# Minibinder interactions with ribosomal protein uL23

The target is uL23, a protein of the large ribosomal subunit, from Planctomycetota. The binding site spans a short helix, its neighboring loops and a strand surface that carries both hydrophobic and basic side chains. The binder is a 91-residue helical miniprotein that meets this site with helices 1 and 3. All structures and binding effects described here are computed rather than measured, and may be mistaken.

Target sequence: MDDYNIIIRPLITEQGMHFANVKGAYSFEVNKRANKTQIKNAVERIYNVKVQKVRTANRKGKYRRKGRNYGMTPSWKKAVVVLDPDFHIDLF

Starting binder sequence: SSREKLENAKIDRFLDKFADFVELVFDVLEEAGDPAAKKQRRKNKRKLRRKAKKLISQAIFLYRNSKSSSNRKIAASRLETILEVRKELLQ

The two are predicted to dock like this:
């Protein structure tokens, strides 16, 4: 599985940006089929960092209106990635 | 050595709990932007305080008792992060 198929996008909020830049931990949306090892290796290769720990959690979709229809958005997988203290990711 | 493997296993378990703590920090930060989530944010802040207390004790123990300078650096760095979260977010 290609690294950019494993790491879909960073999950950045304004408040989370400060934490990420100072504390060396980052949140991502990841492929639902990706395991912690695949996520670790992908982040390390994409960003040239060393990862100490990965946690994953499955998130439920949201109910929303799409035109005249209602439905649940798909479930998705979230990962929290803790970097070695000597590394950071510059997301901007 | 079996002593080194035991120490590394303790650090690994600590880092897992630290990552769990960080995940909850991100939830609290997201909830701060949503007035409708105020009650959930209070619940999550209480959880963070409990987790922080346990993690601080674990980090201090690991710092004092780890023979590896790398593992001591990890414990100290994570302790600093937990203390800063407590100061900035959990008052």
């Amino acid at each position: 599985m290609d690294d950019y198929n494993i790491i879909i996008r960073p999950l950045i909020t304004e408040q989370g940006m400060h934490f990420a830049n100072v504390k060396g931990a980052y949140s991502f949306e990841v492929n639902k089929r990706a395991n912690k090892t695949q996520i670790k290796n992908a982040v390390e290769r994409i960003y040239n960092v060393k990862v100490q720990k990965v946690r994953t959690a499955n998130r439920k979709g949201k109910y929303r209106r799409k035109g005249r229809n209602y439905g649940m958005t798909p479930s998705w997988k979230k990962a929290v990635v803790v970097l070695d203290p000597d590394f950071h990711i510059d997301l901007f | 050595s079996s002593r080194e493997k035991l120490e590394n296993a303790k650090i690994d378990r600590f880092l897992d709990k630290f990552a769990d703590f960080v995940e909850l920090v991100f939830d609290v930060l997201e909830e701060a932007g949503d007035p409708a989530a105020k009650k959930q944010r209070r619940k999550n802040k209480r959880k963070l305080r409990r987790k922080a207390k346990k993690l601080i004790s674990q980090a201090i123990f690991l710092y004092r008792n780890s023979k590896s300078s790398s593992n001591r650096k990890i414990a100290a760095s994570r302790l600093e992060t937990i203390l800063e979260v407590r100061k900035e977010l959990l008052q």

In the starting model, binder Phe18, Val22 and Phe26 lie against the target's strands, and acidic residues on helix 1 pair with target Lys53, Arg55, Arg59 and Lys78. Each variant is compared with its parent, the best design up to that point. All replacements are in the binder.

## The strand surface and the target helix

Replacing alanine 19 with glutamate and arginine 78 with alanine is predicted to weaken binding greatly, and the starting design remains the parent. In that design, binder Ala19 rests against target Arg55, while binder Arg78 only grazes the target around Val82 and Leu83. The variant cannot be placed reliably on the target. Glutamate may be too large for the space beside the strands, despite the nearby positive charge, but the effects of the two replacements cannot be separated.

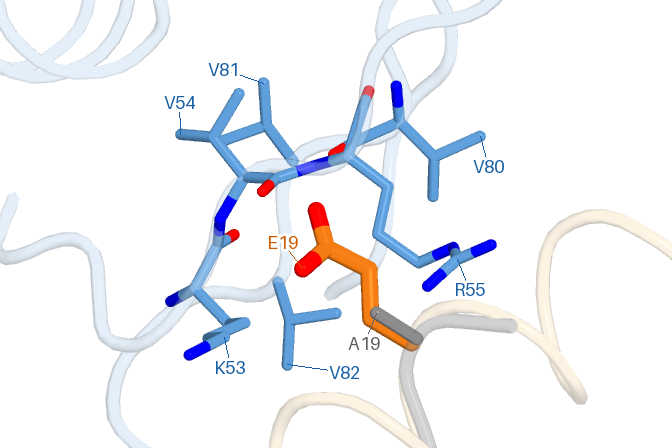
Alanine 19 to glutamate, overlaid on the parent's pose near target Lys53, Arg55 and Val80, with the old side chain gray, the new one orange and target residues blue. Throughout, dashed lines are the polar contacts of just the one model drawn; some don't hold up in repeat predictions, and the text doesn't count them.

Glycine 33 to methionine, combined with glutamate 88 to arginine, is predicted to strengthen binding, and this variant becomes the parent. Binder Glu88 only skims target His18, whereas Arg88 hydrogen-bonds to the backbone of target His18 and Phe19 and lies against Ala20 and Asn21. Arginine's long side chain and donor groups suit the exposed carbonyls typical of a helix end. Binder Met33 adds a light contact with target Gln15 where glycine has no lasting one, so either replacement may contribute.

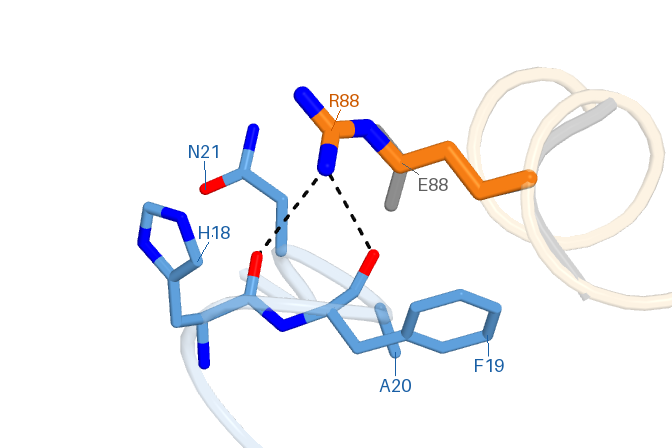
Glutamate 88 to arginine beside target His18 to Asn21, with the earlier binder overlaid on the new pose.

A large predicted loss of binding follows from phenylalanine 18 to glutamate, which is discarded. The parent's ring sits against target Ala25 and Val82, and the variant has no dependable pose. The likely cause is the substitution of a charge, which is costly to bury, for a ring that covers a nonpolar patch.

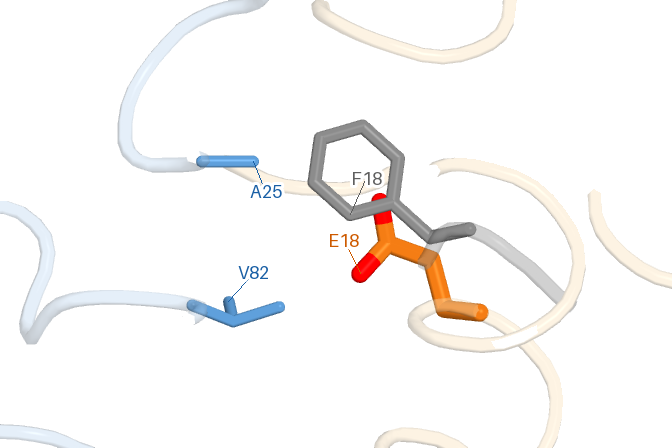
Phenylalanine 18 to glutamate, with target Ala25 and Val82.

## Helix 3 and neighboring positions

Glutamate 30 to isoleucine, together with arginine 88 to tyrosine, is predicted to weaken binding, so the parent stays. Binder Ile30 gains only a faint contact with target Leu11 and Ile12. Binder Tyr88 brushes target Phe19 and Asn21 without arginine's backbone hydrogen bonds. Their loss is a plausible cause, although this variant does not isolate it.

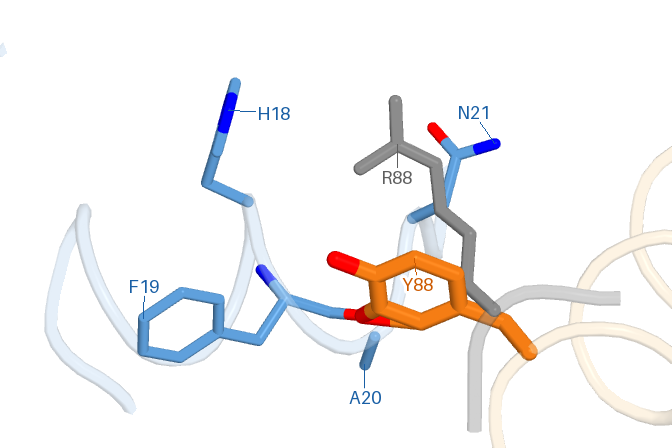
Arginine 88 to tyrosine, with target His18 to Asn21.

Changing leucine 89 to tyrosine is predicted to weaken binding and is not retained. The ring engages target Phe19 more fully than leucine does, and binder Val25, Phe26 and Val85 also come to lie against it. However, binder Phe18, Phe26 and Leu29 lose contact with target Ala25, Val22 and Ala20, respectively. The local gain appears to come at the expense of packing along helix 1.

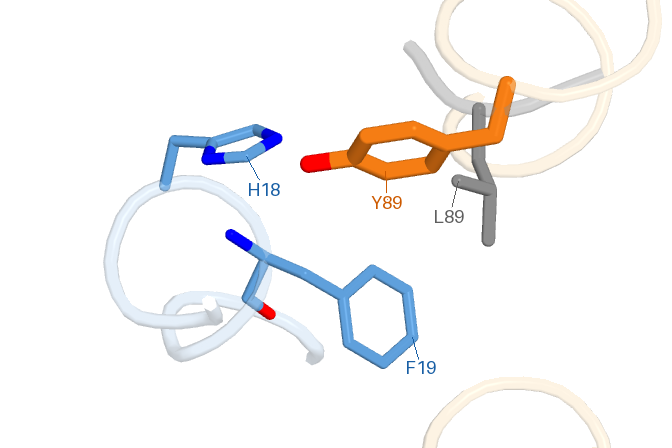
Leucine 89 to tyrosine, with target His18 and Phe19.

The variant carrying alanine 19 to asparagine and serine 77 to glutamate is predicted to weaken binding sharply and is dropped. In the parent, these small residues sit against target Arg55 and Pro85, respectively. No reliable complex emerges with the larger polar side chains. This is consistent with limited room at position 19, but crowding at position 77 could also be responsible.

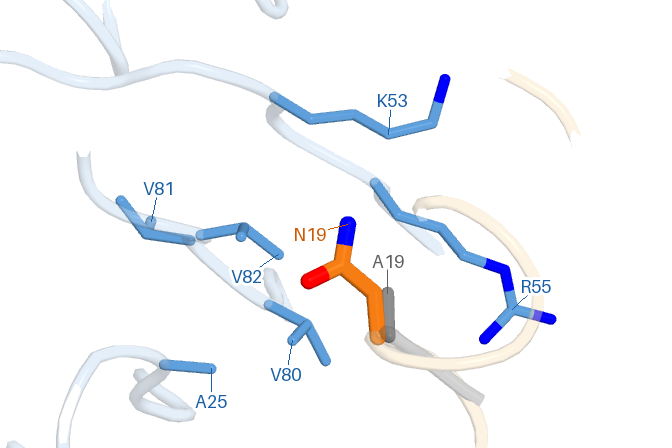
Alanine 19 to asparagine, overlaid on the parent's pose near target Arg55, Val80 and Val82.

Predicted binding weakens with serine 68 to lysine plus arginine 88 to glutamate, and the parent is kept. Binder position 68 lies in a loop and has no persistent target contact with either residue. Binder Glu88 has none either, and a carboxylate cannot donate hydrogen bonds to backbone carbonyls. Removal of the arginine is therefore the more likely explanation.

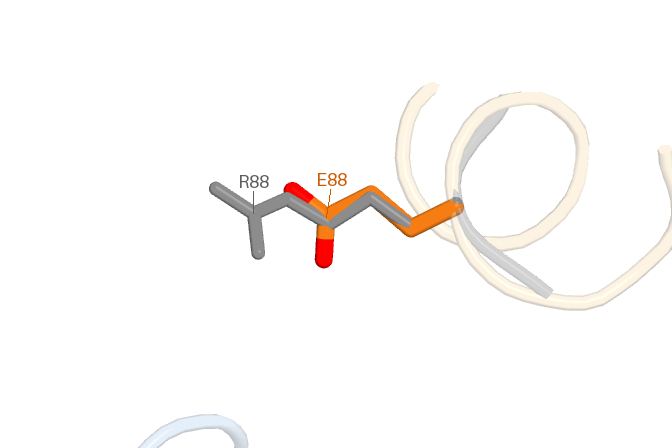
Arginine 88 to glutamate, with the earlier binder overlaid on the new pose and no target residue near enough to be drawn.

## The basic patch around target Arg55

Aspartate 20 to glutamate is predicted to strengthen binding and is carried into the new parent. Binder Asp20 forms a salt bridge with target Arg55, whereas Glu20 lies against that arginine without one. Elsewhere, binder Asp27 regains a salt bridge with target Arg59, and binder Leu15 and Phe26 settle against target Gln52 and Ala25, although some other packing is lost. The benefit may come from the longer side chain or from glutamate's greater helix propensity.

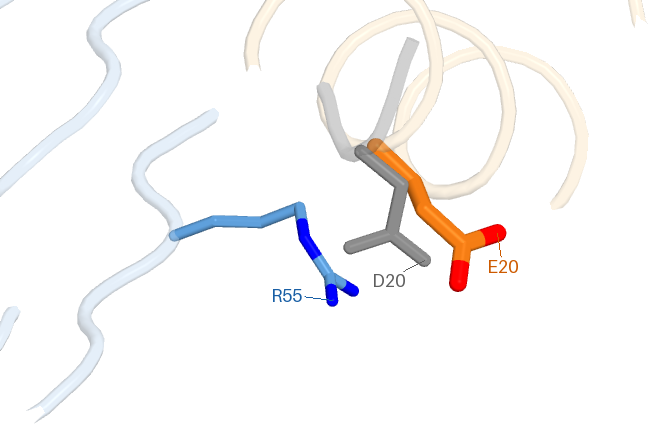
Aspartate 20 to glutamate, with target Arg55.

Glutamate 23 to glutamine leaves predicted binding about the same and is not adopted. The amide keeps the contact with target Val80 but gives up the salt bridges to Arg55 and Arg59. Meanwhile, binder Glu30 switches its pairing from target Lys62 to Lys78. The charge at position 23 appears dispensable, perhaps because exposed ion pairs offer little advantage over contact with water.

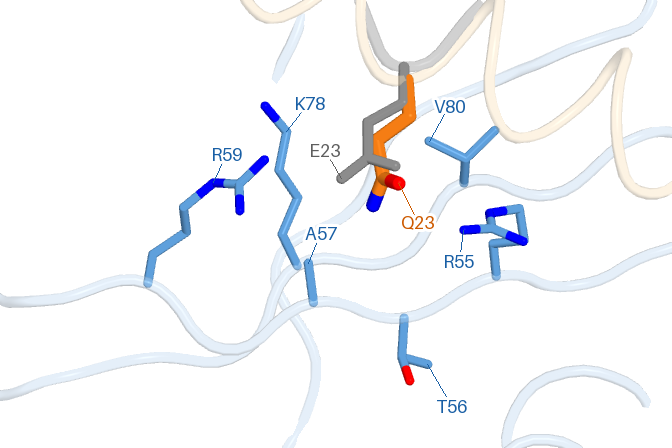
Glutamate 23 to glutamine, with target Arg55, Arg59, Lys78 and Val80.

## The loops flanking the strands

Little change in binding is predicted for isoleucine 74 to threonine, so the parent is unchanged. Binder Ile74 lies against target Gln52 and Pro85, while Thr74 hydrogen-bonds to Gln52. This partly polar edge seems to accept either kind of interaction.

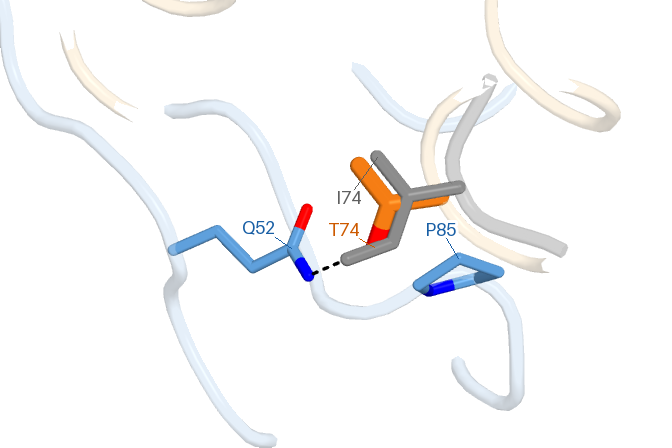
Isoleucine 74 to threonine, with target Gln52 and Pro85.

Leucine 29 to isoleucine, paired with arginine 78 to histidine, is predicted to have little net effect on binding, and the pair is not kept. Like leucine, binder Ile29 covers target Gly16 and Ala20. Binder His78 only grazes target Val82 and Leu83, losing the hydrogen bond that Arg78 makes to the Leu83 backbone in this parent. The replacements could each be neutral or could offset one another.

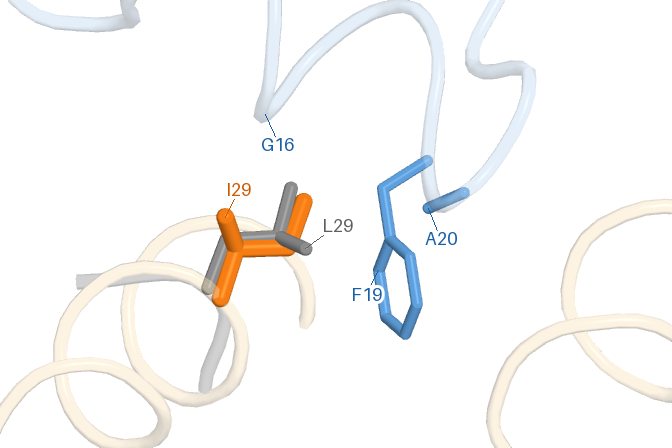
Leucine 29 to isoleucine, with target Gly16, Phe19 and Ala20.

Arginine 88 to isoleucine is predicted to weaken binding severely and is rejected. The short, nonpolar side chain cannot hydrogen-bond to the backbone of target His18 and makes only slight contact with Asn21. Binder Leu29 also leaves target Gly16 and Ala20, and binder Phe26 leaves target Val22. This single replacement isolates the importance of Arg88, which may help hold the neighboring packing in place.

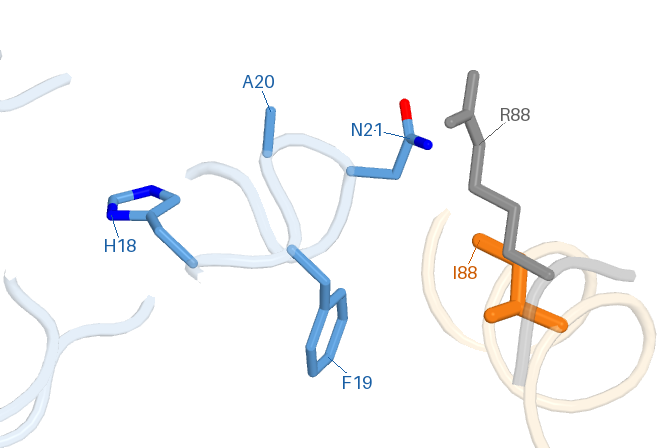
Arginine 88 to isoleucine, with target His18 to Asn21.

Much weaker binding is predicted for phenylalanine 18 to isoleucine with threonine 81 to glutamine, and neither is carried forward. Binder Ile18 loses the ring's contact with target Val82. Binder Gln81 still lies against target Val22, and its backbone hydrogen bond moves from target Lys23 to Val22. Alongside the earlier glutamate result, this suggests that position 18 needs reach as well as hydrophobicity, though Gln81 may share the blame.

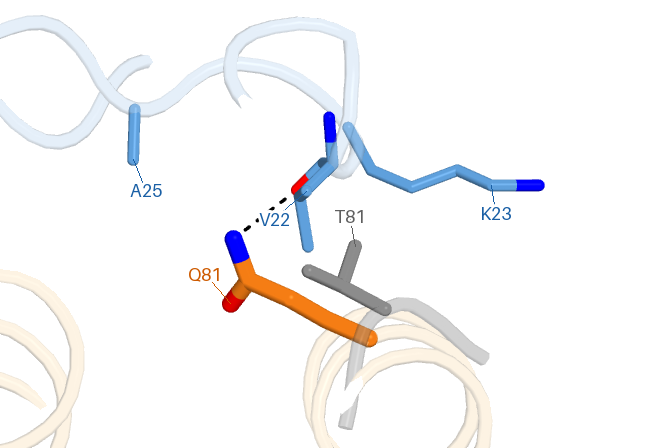
Threonine 81 to glutamine, with target Val22, Lys23 and Ala25.

## Along the length of helix 1

Glutamate 20 to arginine is predicted to leave binding essentially unchanged, and the parent retains glutamate. Binder Arg20 still lies against target Arg55, despite bringing like charges together. Since both long residues fare similarly and glutamate improves on aspartate, side-chain length or helix preference probably matters more here than charge.

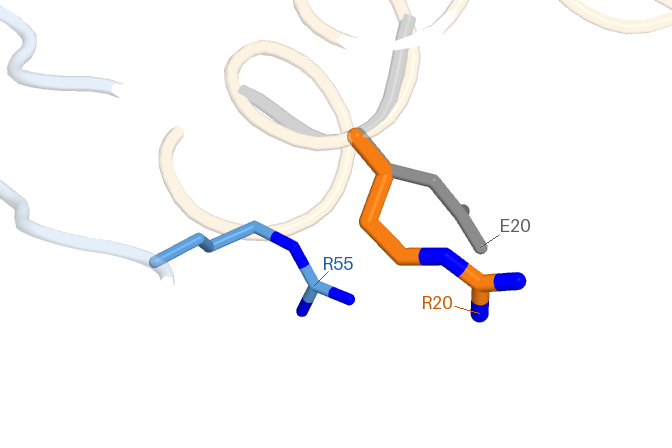
Glutamate 20 to arginine, with target Arg55.

Replacing leucine 15 with tryptophan is predicted to weaken binding markedly, and the variant is set aside. The indole keeps leucine's contact with target Gln52 and extends to Val82 and Pro85, while binder Ile74 loses its contact with Gln52. The bulky ring may crowd the place where both binder helices meet the target, but the contacts alone do not explain so large a loss.

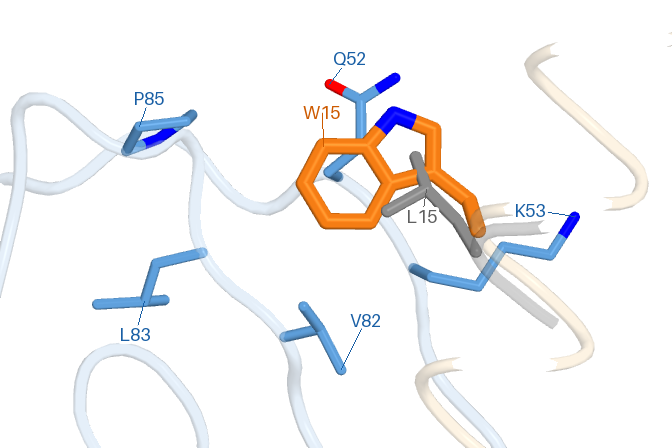
Leucine 15 to tryptophan, with target Gln52, Val82 and Pro85.

With leucine 15 to asparagine and leucine 89 to phenylalanine, predicted binding holds roughly level, so the parent stands. Binder Asn15 trades packing against target Gln52 for a hydrogen bond, and binder Arg78 also bonds to that glutamine. Binder Phe89 keeps the contact with target Phe19. Unless the effects cancel, position 15 tolerates a compact polar residue and position 89 tolerates a ring lacking tyrosine's hydroxyl.

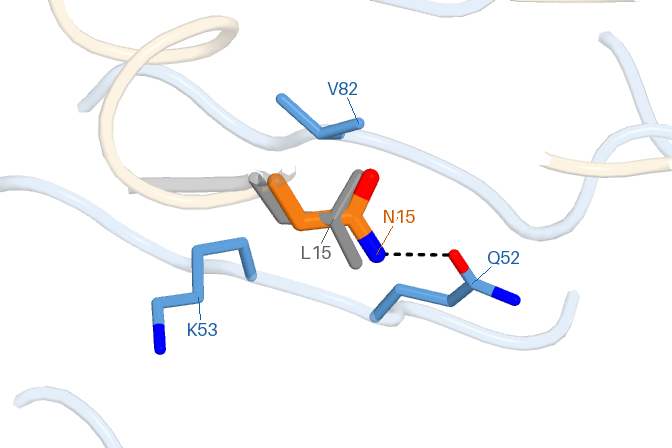
Leucine 15 to asparagine, with target Gln52, Lys53 and Val82.

On its own, leucine 29 to isoleucine is predicted to strengthen binding and is retained. Binder Ile29 keeps target Gly16 and Ala20 and adds Phe19. Binder Ala32 and Met33 also close against target Phe19, and Met33 against Gln15, while binder Glu84 loses a hydrogen bond to target Asn21. The branched side chain appears to seat this end of helix 1 more snugly. In the earlier paired variant, His78 probably cancels this benefit.

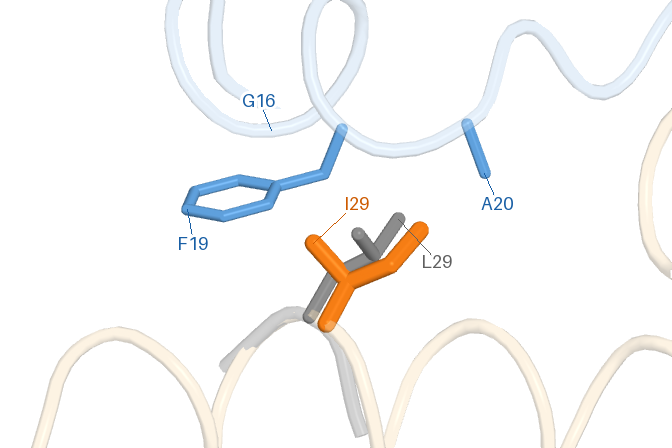
Leucine 29 to isoleucine, with target Gly16, Phe19 and Ala20.

## The complete interface

This last variant is the best design overall. It carries aspartate 20 to glutamate, leucine 29 to isoleucine, glycine 33 to methionine and glutamate 88 to arginine. Its interface is modelled with confidence, and it is predicted to bind far more strongly than the starting design.

Final binder sequence: SSREKLENAKIDRFLDKFAEFVELVFDVIEEAMDPAAKKQRRKNKRKLRRKAKKLISQAIFLYRNSKSSSNRKIAASRLETILEVRKRLLQ

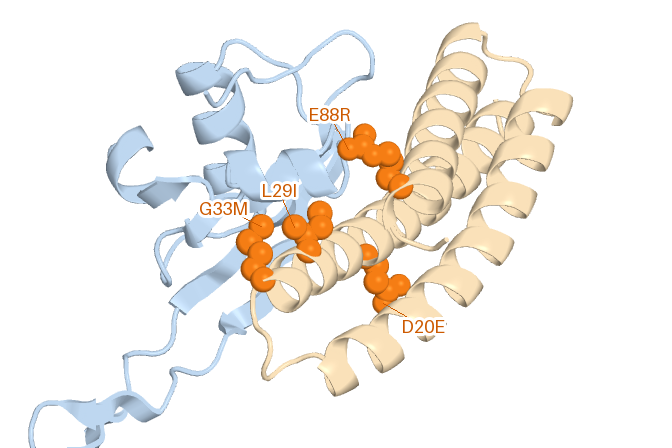
The final complex, with the target pale blue, the binder pale orange and the side chains that differ from the start as orange spheres.

The predictions favor a hydrophobic stripe along binder helix 1. Phe18 covers target Val82, binder Val22 and Phe26 lie over target Ala25 and its neighbors, and Ile29, Ala32 and Met33 gather around target Phe19. On helix 3, they favor a long hydrogen-bond donor directed at the target backbone: Arg88 at target His18 and, less certainly, Arg78 at target Leu83.

Binder positions 20, 23 and 74 are more permissive. Position 20 does better with a long side chain of either charge, position 23 accepts a neutral amide, and position 74 accepts a polar residue. The predictions argue against replacing Phe18 or Arg88, and against tryptophan at position 15 or tyrosine at position 89. Keeping positions 19 and 77 small is also favored, although that evidence comes only from paired replacements.